# Designing a minibinder against the TrpR-like protein YerC/YecD

The target is the bacterial TrpR-like protein YerC/YecD: MSQVSNYPVNKDIFYEIRDEFLWVLADLRNADDVKAFYSDFFTKTERIMFAKRLAIAFMIRQGMKYDDIRRVLHVSTSTISAVAAWMEKGGDGVKRVIDRLSAEHKMLQFWKKVRREVVEYFINPRMTHETR

The starting binder is: DSFFNESFLERLLEEKSPEIVFIILFAMFQFLFMLLESQENSENPDEEIIENLEEDLETLNKFMEQVAKIIESQ

Modelled complex:
Amino acid sequence: MSQVSNYPVNKDIFYEIRDEFLWVLADLRNADDVKAFYSDFFTKTERIMFAKRLAIAFMIRQGMKYDDIRRVLHVSTSTISAVAAWMEKGGDGVKRVIDRLSAEHKMLQFWKKVRREVVEYFINPRMTHETR
Amino acid sequence: DSFFNESFLERLLEEKSPEIVFIILFAMFQFLFMLLESQENSENPDEEIIENLEEDLETLNKFMEQVAKIIESQ
């Protein structure tokens, strides 16, 4: 049974639970800690959803059109619009994280693939080659 | 009352590289954004919690911008 119930504990307990999670994040020391936490704490479905939302943000930042993002990532236009709204609400800080993720970083194979798709899009969108 | 004060950011930067601090702040932003969406979609949204989450998200964005400037200056 899927439960999204946020059955409210009182506000004090809500903030206590929130703060405990924030402290777990604050204790992460390096990229290995971050990777281990992300892999262990989130379900596979949640990890895929996060990865796609970040890829959407990156592709929007690089100037890809929504129709092309939709085809590459197999996401709905409404999902793309939600990410765009999120980035606008987050302002420049979120954009800087997205731009930093565009830098080559060997720990994230998913991002290596995403960056290749963006480069190929701007070189020749009609001839995008996913050769493996 | 705010978890995210300037002392908090200063402590993170004293203990960790700016690149790691940026990743941590981003993860905190994503977590609070998920909580905000959950609250806004609940049957009984709590406006005070929503307002506090929105304020914290704005503060995290400001912190990420400050850290990004530090990274760029190095």

Nothing here has been measured at the bench; every structure and every effect on binding is a computed prediction.

## 1. Glu65→Ser

The first design replaces Glu65, on the binder's third helix, with a small, neutral serine. The starting binder cannot be placed reliably on the target, so the glutamate has no assignable partners. Carrying Glu65→Ser, the binder is predicted to bind much like the running best, here the starting design, and the change is dropped. Its placement stays uncertain, leaving no contacts to interpret.

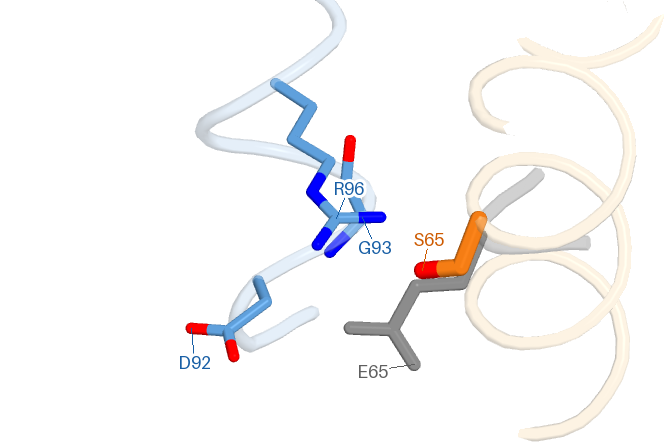
Binder change Glu65→Ser, with the old side chain gray, the new one orange, and target Asp92, Gly93 and Arg96 blue. These views use one predicted model apiece and draw its polar contacts as dashes; the text counts only contacts that most of the models share.

## 2. Phe26→Leu

On the binder's second helix, Phe26→Leu exchanges an aromatic ring, whose partners are undefined, for a smaller aliphatic group. Predicted binding is essentially unaffected, and Phe26 stays. Neither version docks convincingly, so the tie says little about what this position needs.

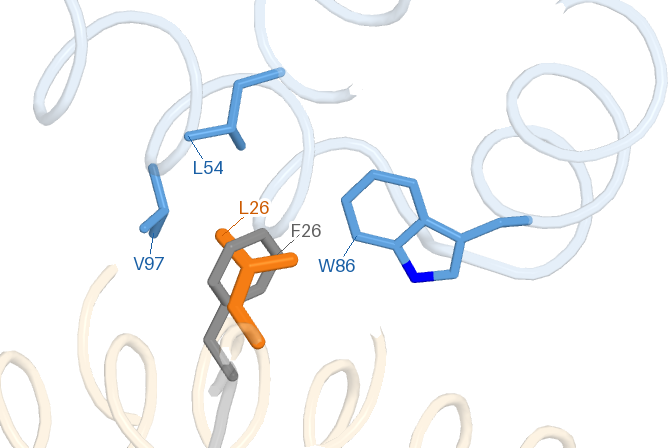
Binder change Phe26→Leu, with target Leu54, Trp86 and Val97.

## 3. Glu48→Trp

Binder Glu48, on helix 3 and likewise without dependable contacts, becomes a bulky aromatic. The binder with Glu48→Trp is expected to underperform the running best and is set aside. It still has no settled position on the target, so the structure offers no explanation.

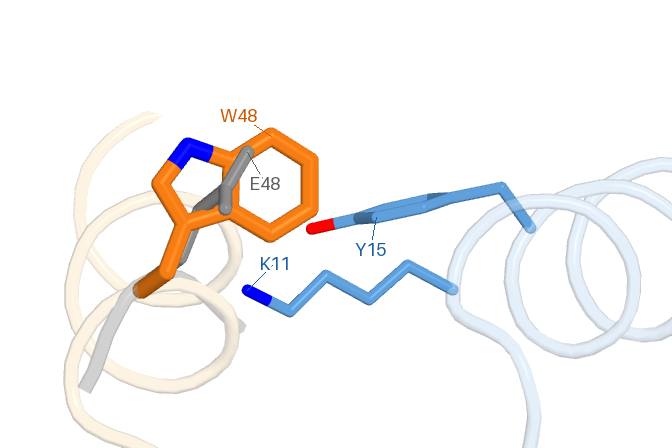
Binder change Glu48→Trp, with target Lys11 and Tyr15 and the old binder superposed on the new pose.

## 4. Gln39→Leu

This design makes binder Gln39, a polar helix 2 residue with no established partner, hydrophobic. With Gln39→Leu, the binder is predicted to be weaker than the running best, so the glutamine stays. Docking remains ambiguous, and the loss cannot be traced to a contact.

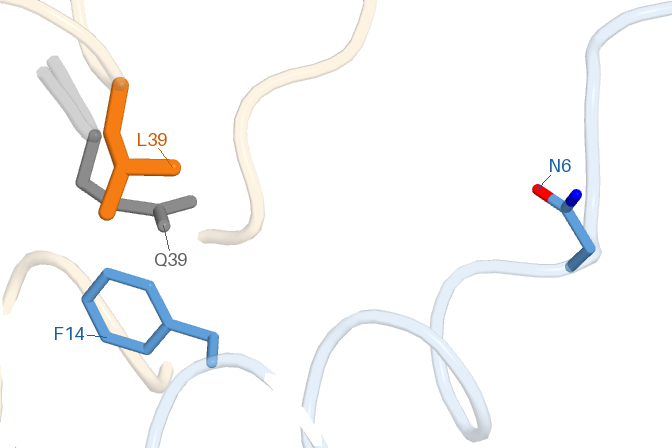
Binder change Gln39→Leu, with target Asn6 and Phe14.

## 5. Phe22→Ala

Phe22→Ala cuts a ring on binder helix 2 back to a methyl group; what the ring touches is unknown. Modelled binding improves, and this design becomes the running best.

The binder now takes up a defined position, with Ala22 just grazing target Val97. So light a contact is unlikely to supply the gain. More plausibly, the phenylalanine is an obstruction, and removing it lets helix 2 settle against the target.

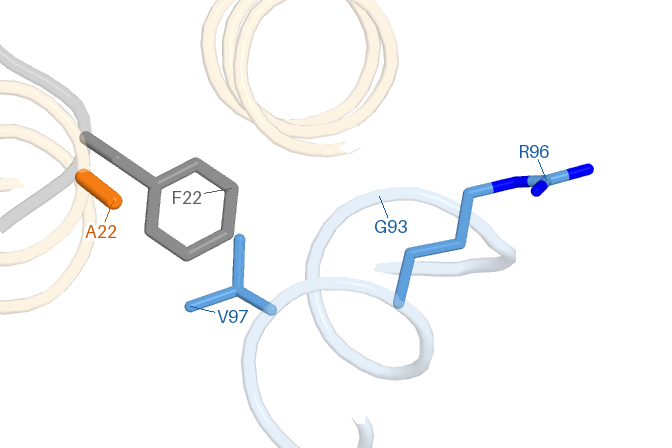
Binder change Phe22→Ala, with target Gly93, Arg96 and Val97.

## 6. Leu36→Asp, Glu48→Lys and Ile49→Lys

Three binder changes come together. Leu36→Asp alters a helix 2 residue that brushes target Lys89. On helix 3, Glu48→Lys reverses a charge paired with target Lys11, and Ile49→Lys replaces a side chain resting on target Phe14. The binder with all three falls short of the running best in the prediction and is discarded.

The defined docking is lost. A lysine facing target Lys11 could be repelled, and another would cover target Phe14 less well than isoleucine, but no single change can be blamed.

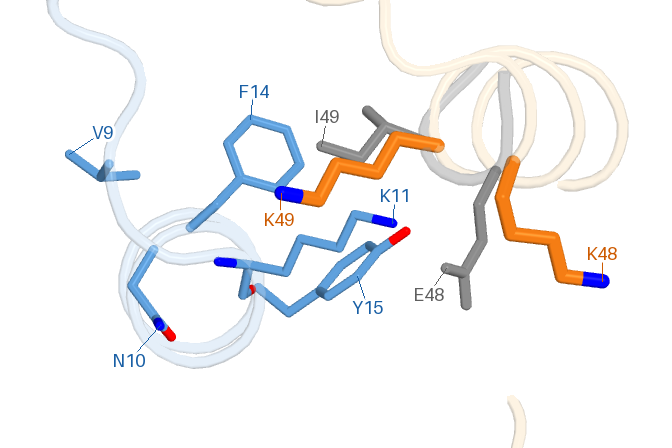
Binder changes Ile49→Lys and Glu48→Lys, with the variant superposed on the earlier design's pose beside target Val9, Asn10, Lys11, Phe14 and Tyr15.

## 7. Ala22→Trp

Binder Ala22, in light contact with target Val97, is replaced by the largest side chain available. Carrying Ala22→Trp, the design is expected to bind more weakly than the running best, and alanine stays.

Placement becomes uncertain again. Both phenylalanine and tryptophan here leave the binder without a clear docking, whereas alanine allows one, suggesting that helix 2 approaches the target too closely at this point to accommodate a ring.

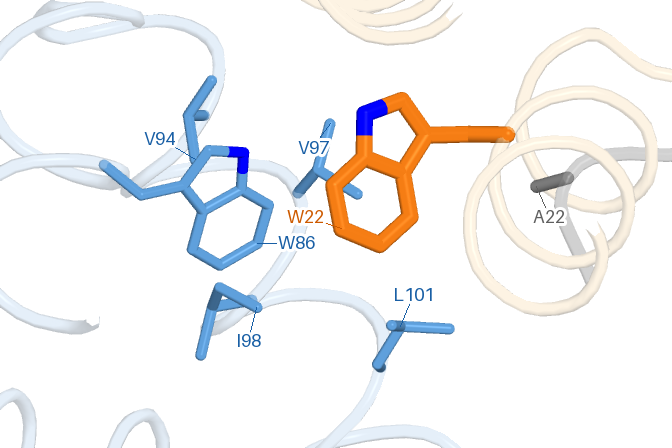
Binder change Ala22→Trp, with target Trp86, Val94, Val97, Ile98 and Leu101.

## 8. Leu53→Tyr

Leu53, on binder helix 3, makes only glancing contact with target Arg18. With Leu53→Tyr, predicted binding suffers, and the leucine is retained. The variant has no reliable placement, so its contacts cannot be read. Perhaps a longer, rigid ring fits poorly here, either against the target or among the binder's own helices.

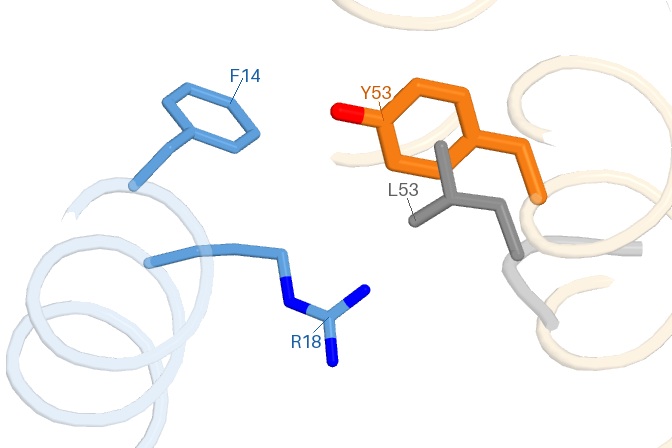
Binder change Leu53→Tyr, with target Phe14 and Arg18.

## 9. Asn61→His

Binder Asn61, on helix 3, lies against target Gly90 and Gly91 and hydrogen bonds to the backbone of target Gly90 and Gly93. The binder with Asn61→His is predicted to trail the running best and is not kept.

It too loses its defined position. Glycines leave the target's backbone open to close approach, and an imidazole may be too bulky to sit where the amide does.

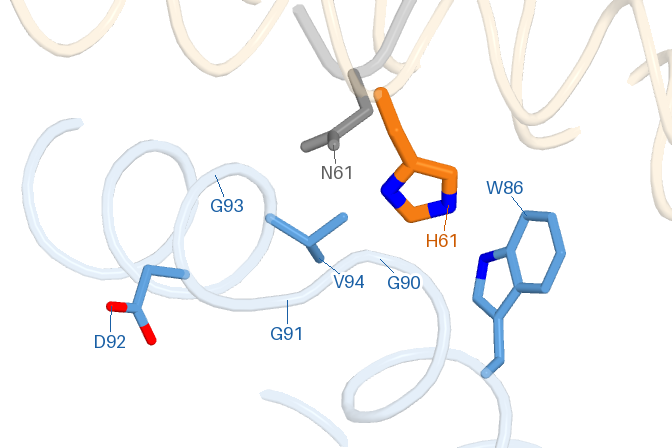
Binder change Asn61→His, with target Trp86 and the stretch from Gly90 to Val94.

## 10. Ala27→Met

Ala27, on binder helix 2, sits against target Leu25. Carrying Ala27→Met, the binder is predicted to be stronger than the running best and takes its place.

The methionine keeps target Leu25 and also reaches target Leu28 and Phe37, although binder Asn52 slips away from target Tyr15. A long, flexible, nonpolar side chain probably fills hydrophobic space that alanine leaves empty. The same helix thus seems to need less bulk at position 22 and more at 27.

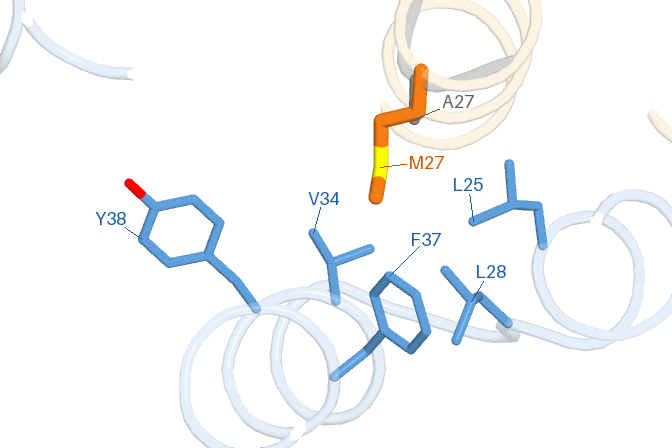
Binder change Ala27→Met, with target Leu25, Leu28, Val34, Phe37 and Tyr38.

## 11. Ile20→Arg

Binder Ile20, early in helix 2, nestles against target Asn30 and Ala31, where a loop runs into a helix. With Ile20→Arg, computed binding suffers badly, and the change is rejected.

Arginine keeps target Asn30 but gives up Ala31. Binder Ile24 also loses target Leu28, and binder Met27 loses target Phe37. The long, charged side chain seems to loosen this hydrophobic region, and a new salt bridge from binder Glu37 to target Arg53 does not compensate.

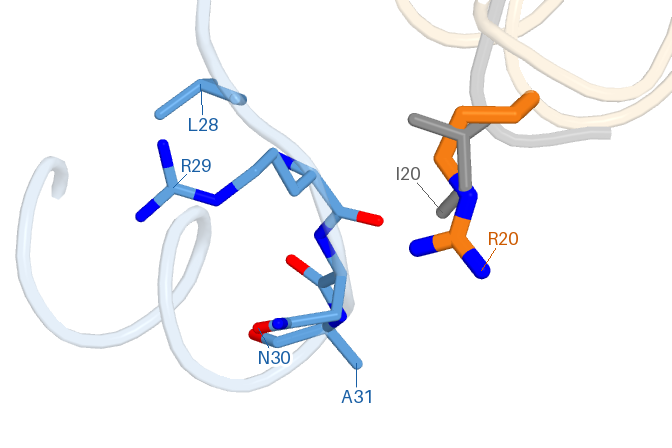
Binder change Ile20→Arg, with target Leu28, Arg29, Asn30 and Ala31.

## 12. Gln30→Asp

Gln30, midway along binder helix 2, leans on target Trp86. The binder with Gln30→Asp is predicted to outbind the running best and is carried forward.

The aspartate forms a salt bridge with target Arg53 and a hydrogen bond with target Trp86. A carboxylate suits both the positive guanidinium and the indole NH, which likely explains the gain. Elsewhere, binder Lys16 hydrogen bonds to the backbone of target Leu28, and binder Phe26 and Leu57 reach target Phe50 and Lys89, respectively. Binder Glu65 draws back from target Asp92 and Gly93.

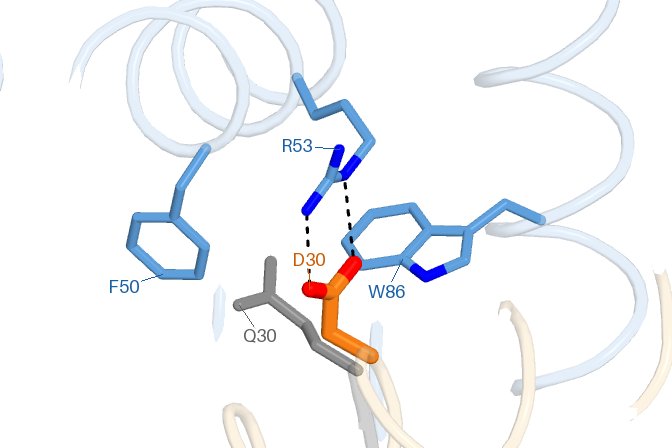
Binder change Gln30→Asp, with target Phe50, Arg53 and Trp86.

## 13. Lys69→Asp

Binder Lys69, late in helix 3, skims target Arg96. Carrying the charge reversal Lys69→Asp, the design is expected to bind about as well as the running best, which stays unchanged.

Asp69 does form a salt bridge with target Arg96. Binder Asn61 also regains its hydrogen bond to the backbone of target Gly90, and binder Glu65 returns to target Asp92 and Gly93. The new ion pair may simply earn too little to repay the cost of displacing water from both charges.

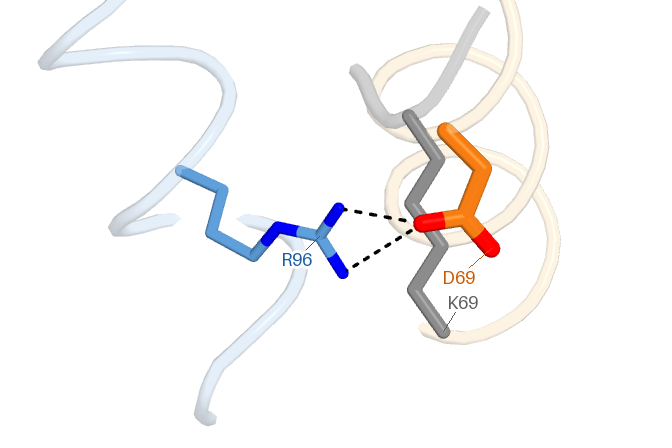
Binder change Lys69→Asp, with target Arg96.

## 14. Phe8→Thr

Phe8, on binder helix 1, has no persistent contact with the target. With Phe8→Thr, predicted binding weakens, so phenylalanine stays.

Threonine makes no lasting contact either, but binder Phe3 loses its contact with target Asp19. The effect is presumably indirect: the ring may help position the binder's N-terminal segment, and a small, β-branched threonine is also a poorer helix former.

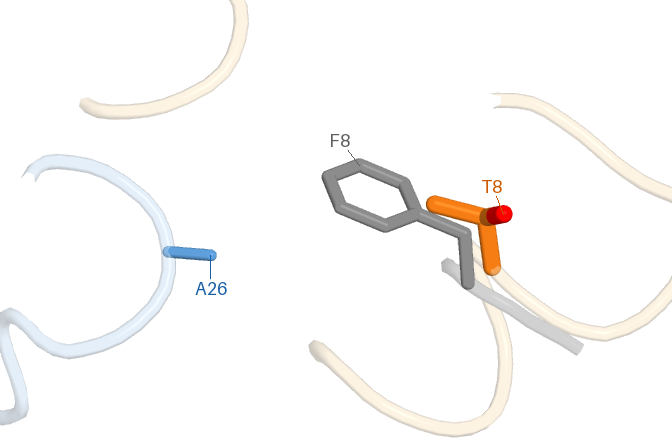
Binder change Phe8→Thr, with target Ala26.

## 15. Phe33→Tyr, Asn52→Ser and Asn61→Gly

Phe33→Tyr adds a hydroxyl to a ring on binder helix 2 that lies against target Trp86 and Lys89. On helix 3, Asn52→Ser shortens a residue grazing target Tyr15, while Asn61→Gly removes a side chain that contacts target Gly90 and hydrogen bonds to the backbone of target Gly93. The binder with these changes outbinds the running best in the prediction, and all three are kept.

Tyr33 retains the same partners, Ser52 lightly touches target Tyr15 and Arg18, and Gly61 just meets target Gly90 and Gly93. Binder Asp30 loses its hydrogen bond to target Trp86. These contacts do not explain the gain. Glycine might allow a closer approach, consistent with the setback from histidine at 61, but no change can be credited individually.

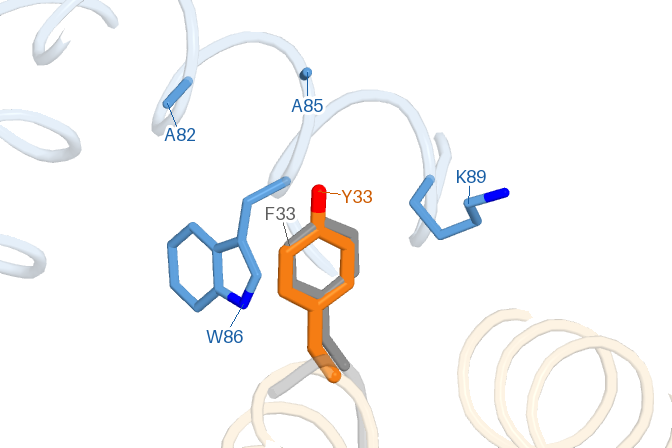
Binder change Phe33→Tyr, with target Ala82, Ala85, Trp86 and Lys89.

## 16. Glu48→Trp

Glu48→Trp comes up again, now in a binder whose Glu48 forms a salt bridge with target Lys11. Carrying it, the binder is predicted to be about equal to the running best, and glutamate stays.

The tryptophan lies against target Lys11 and Tyr15, and binder Ser52 gains a hydrogen bond to that tyrosine. These contacts may roughly offset the lost ion pair. In design 3, where the same change was unfavorable, there was no settled interface to offer such compensation.

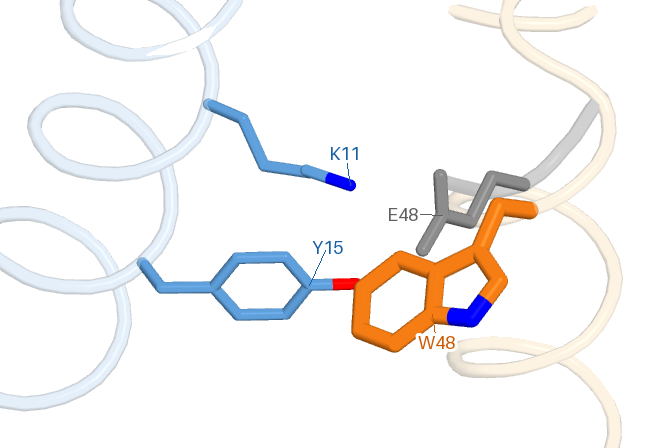
Binder change Glu48→Trp, with target Lys11 and Tyr15.

## 17. Ile23→Val

Binder Ile23, on helix 2, contacts target Val34 and Met107. When Ile23→Val trims it by one carbon, modelled binding hardly moves, and the running best keeps isoleucine. Valine holds on to target Val34 but no longer reaches Met107, suggesting that the extra reach matters little while the side chain remains branched and hydrophobic.

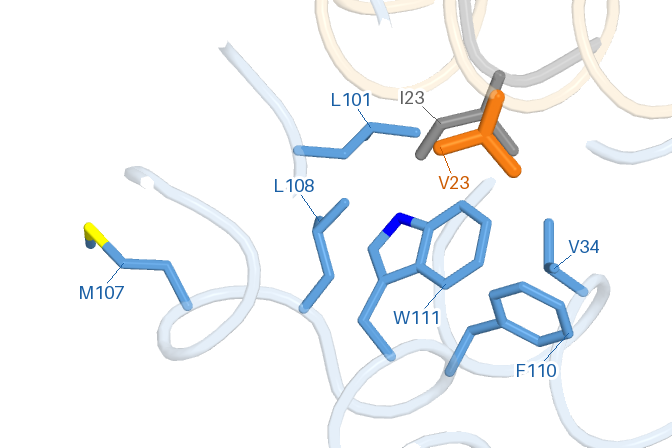
Binder change Ile23→Val, with target residues including Val34, Leu101, Met107 and Phe110.

## 18. Glu65→Gln

Binder Glu65, on helix 3, sits near another negative charge, target Asp92. The binder with the neutralizing change Glu65→Gln is predicted to underperform the running best and is dropped.

Glutamine settles against target Gly90, but contacts along helix 2 shift: binder Phe26 loses target Val97 and Ile98, and binder Met27 trades target Phe37 for Phe50. Any relief from repulsion appears to be outweighed by poorer hydrophobic packing. Serine here made little difference in the undocked starting binder, so this need not mean that the charge itself is required.

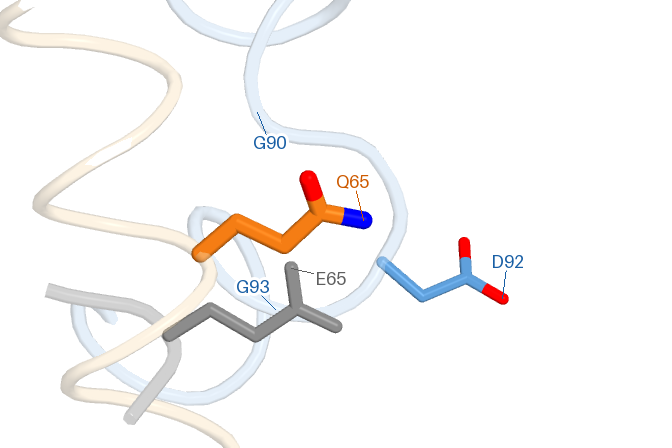
Binder change Glu65→Gln, with target Gly90, Asp92 and Gly93.

## 19. Met34→Gln

Met34, a turn beyond Asp30 on binder helix 2, has no consistent partner on the target. Carrying Met34→Gln, the design is expected to bind more strongly than the running best and replaces it.

Glutamine rests against target Arg53, binder Asp30 recovers its hydrogen bond to target Trp86, and binder Ile49 gains contact with target Tyr15. A polar amide is probably a better neighbor than methionine for the salt bridge between binder Asp30 and target Arg53.

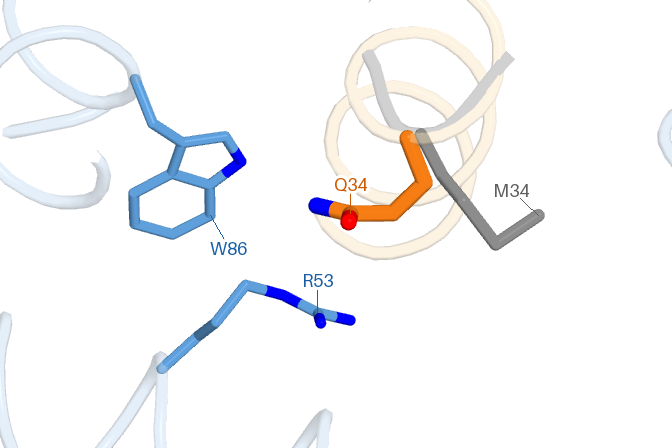
Binder change Met34→Gln, with target Arg53 and Trp86.

## What the predictions favor

Design 19 is the best overall, combining Phe22→Ala, Ala27→Met, Gln30→Asp, Phe33→Tyr, Met34→Gln, Asn52→Ser and Asn61→Gly. Its predicted binding is far better than that of the start, and its interface is modelled with confidence.

Its sequence is: DSFFNESFLERLLEEKSPEIVAIILFMMFDFLYQLLESQENSENPDEEIIESLEEDLETLGKFMEQVAKIIESQ

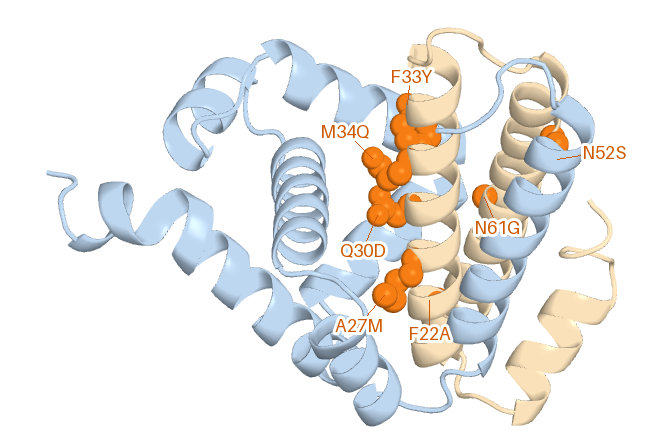
The whole final complex, with the target pale blue, the binder pale orange, and side chains that differ from the start as orange spheres.

The predictions favor a largely hydrophobic helix 2 at the center of the interface. Binder Phe26 sits among target Phe50, Leu54, Trp86, Val97, Ile98 and Leu101, while binder Phe29 and Tyr33 cover target Trp86 and Lys89. Binder Ile24, Met28, Phe31, Leu32 and Leu35 line the target stretch from Phe14 to Leu28. The preferred side chains are small at binder position 22, long and nonpolar at 27, and branched and hydrophobic at 20 and 23. Facing target Arg53, the preference turns polar, with aspartate at 30 and glutamine at 34.

Helix 3 adds hydrophobic contacts through binder Ile49, Leu53 and Met64, along with salt bridges: binder Asp46 and Glu48 to target Lys11, binder Glu54 to target Lys89, binder Asp56 to target Arg18, and binder Glu72 to target Arg96. An additional acid at binder position 69 brings no clear predicted benefit.

In the binder, the predictions argue against aromatic bulk at 22, tyrosine at 53, histidine at 61 and especially arginine at 20. They also disfavor threonine at 8 and glutamine at 65, both of which cost contacts elsewhere. A new ion pair or a relieved repulsion seems worth little against this target if the hydrophobic contacts of helix 2 loosen in exchange.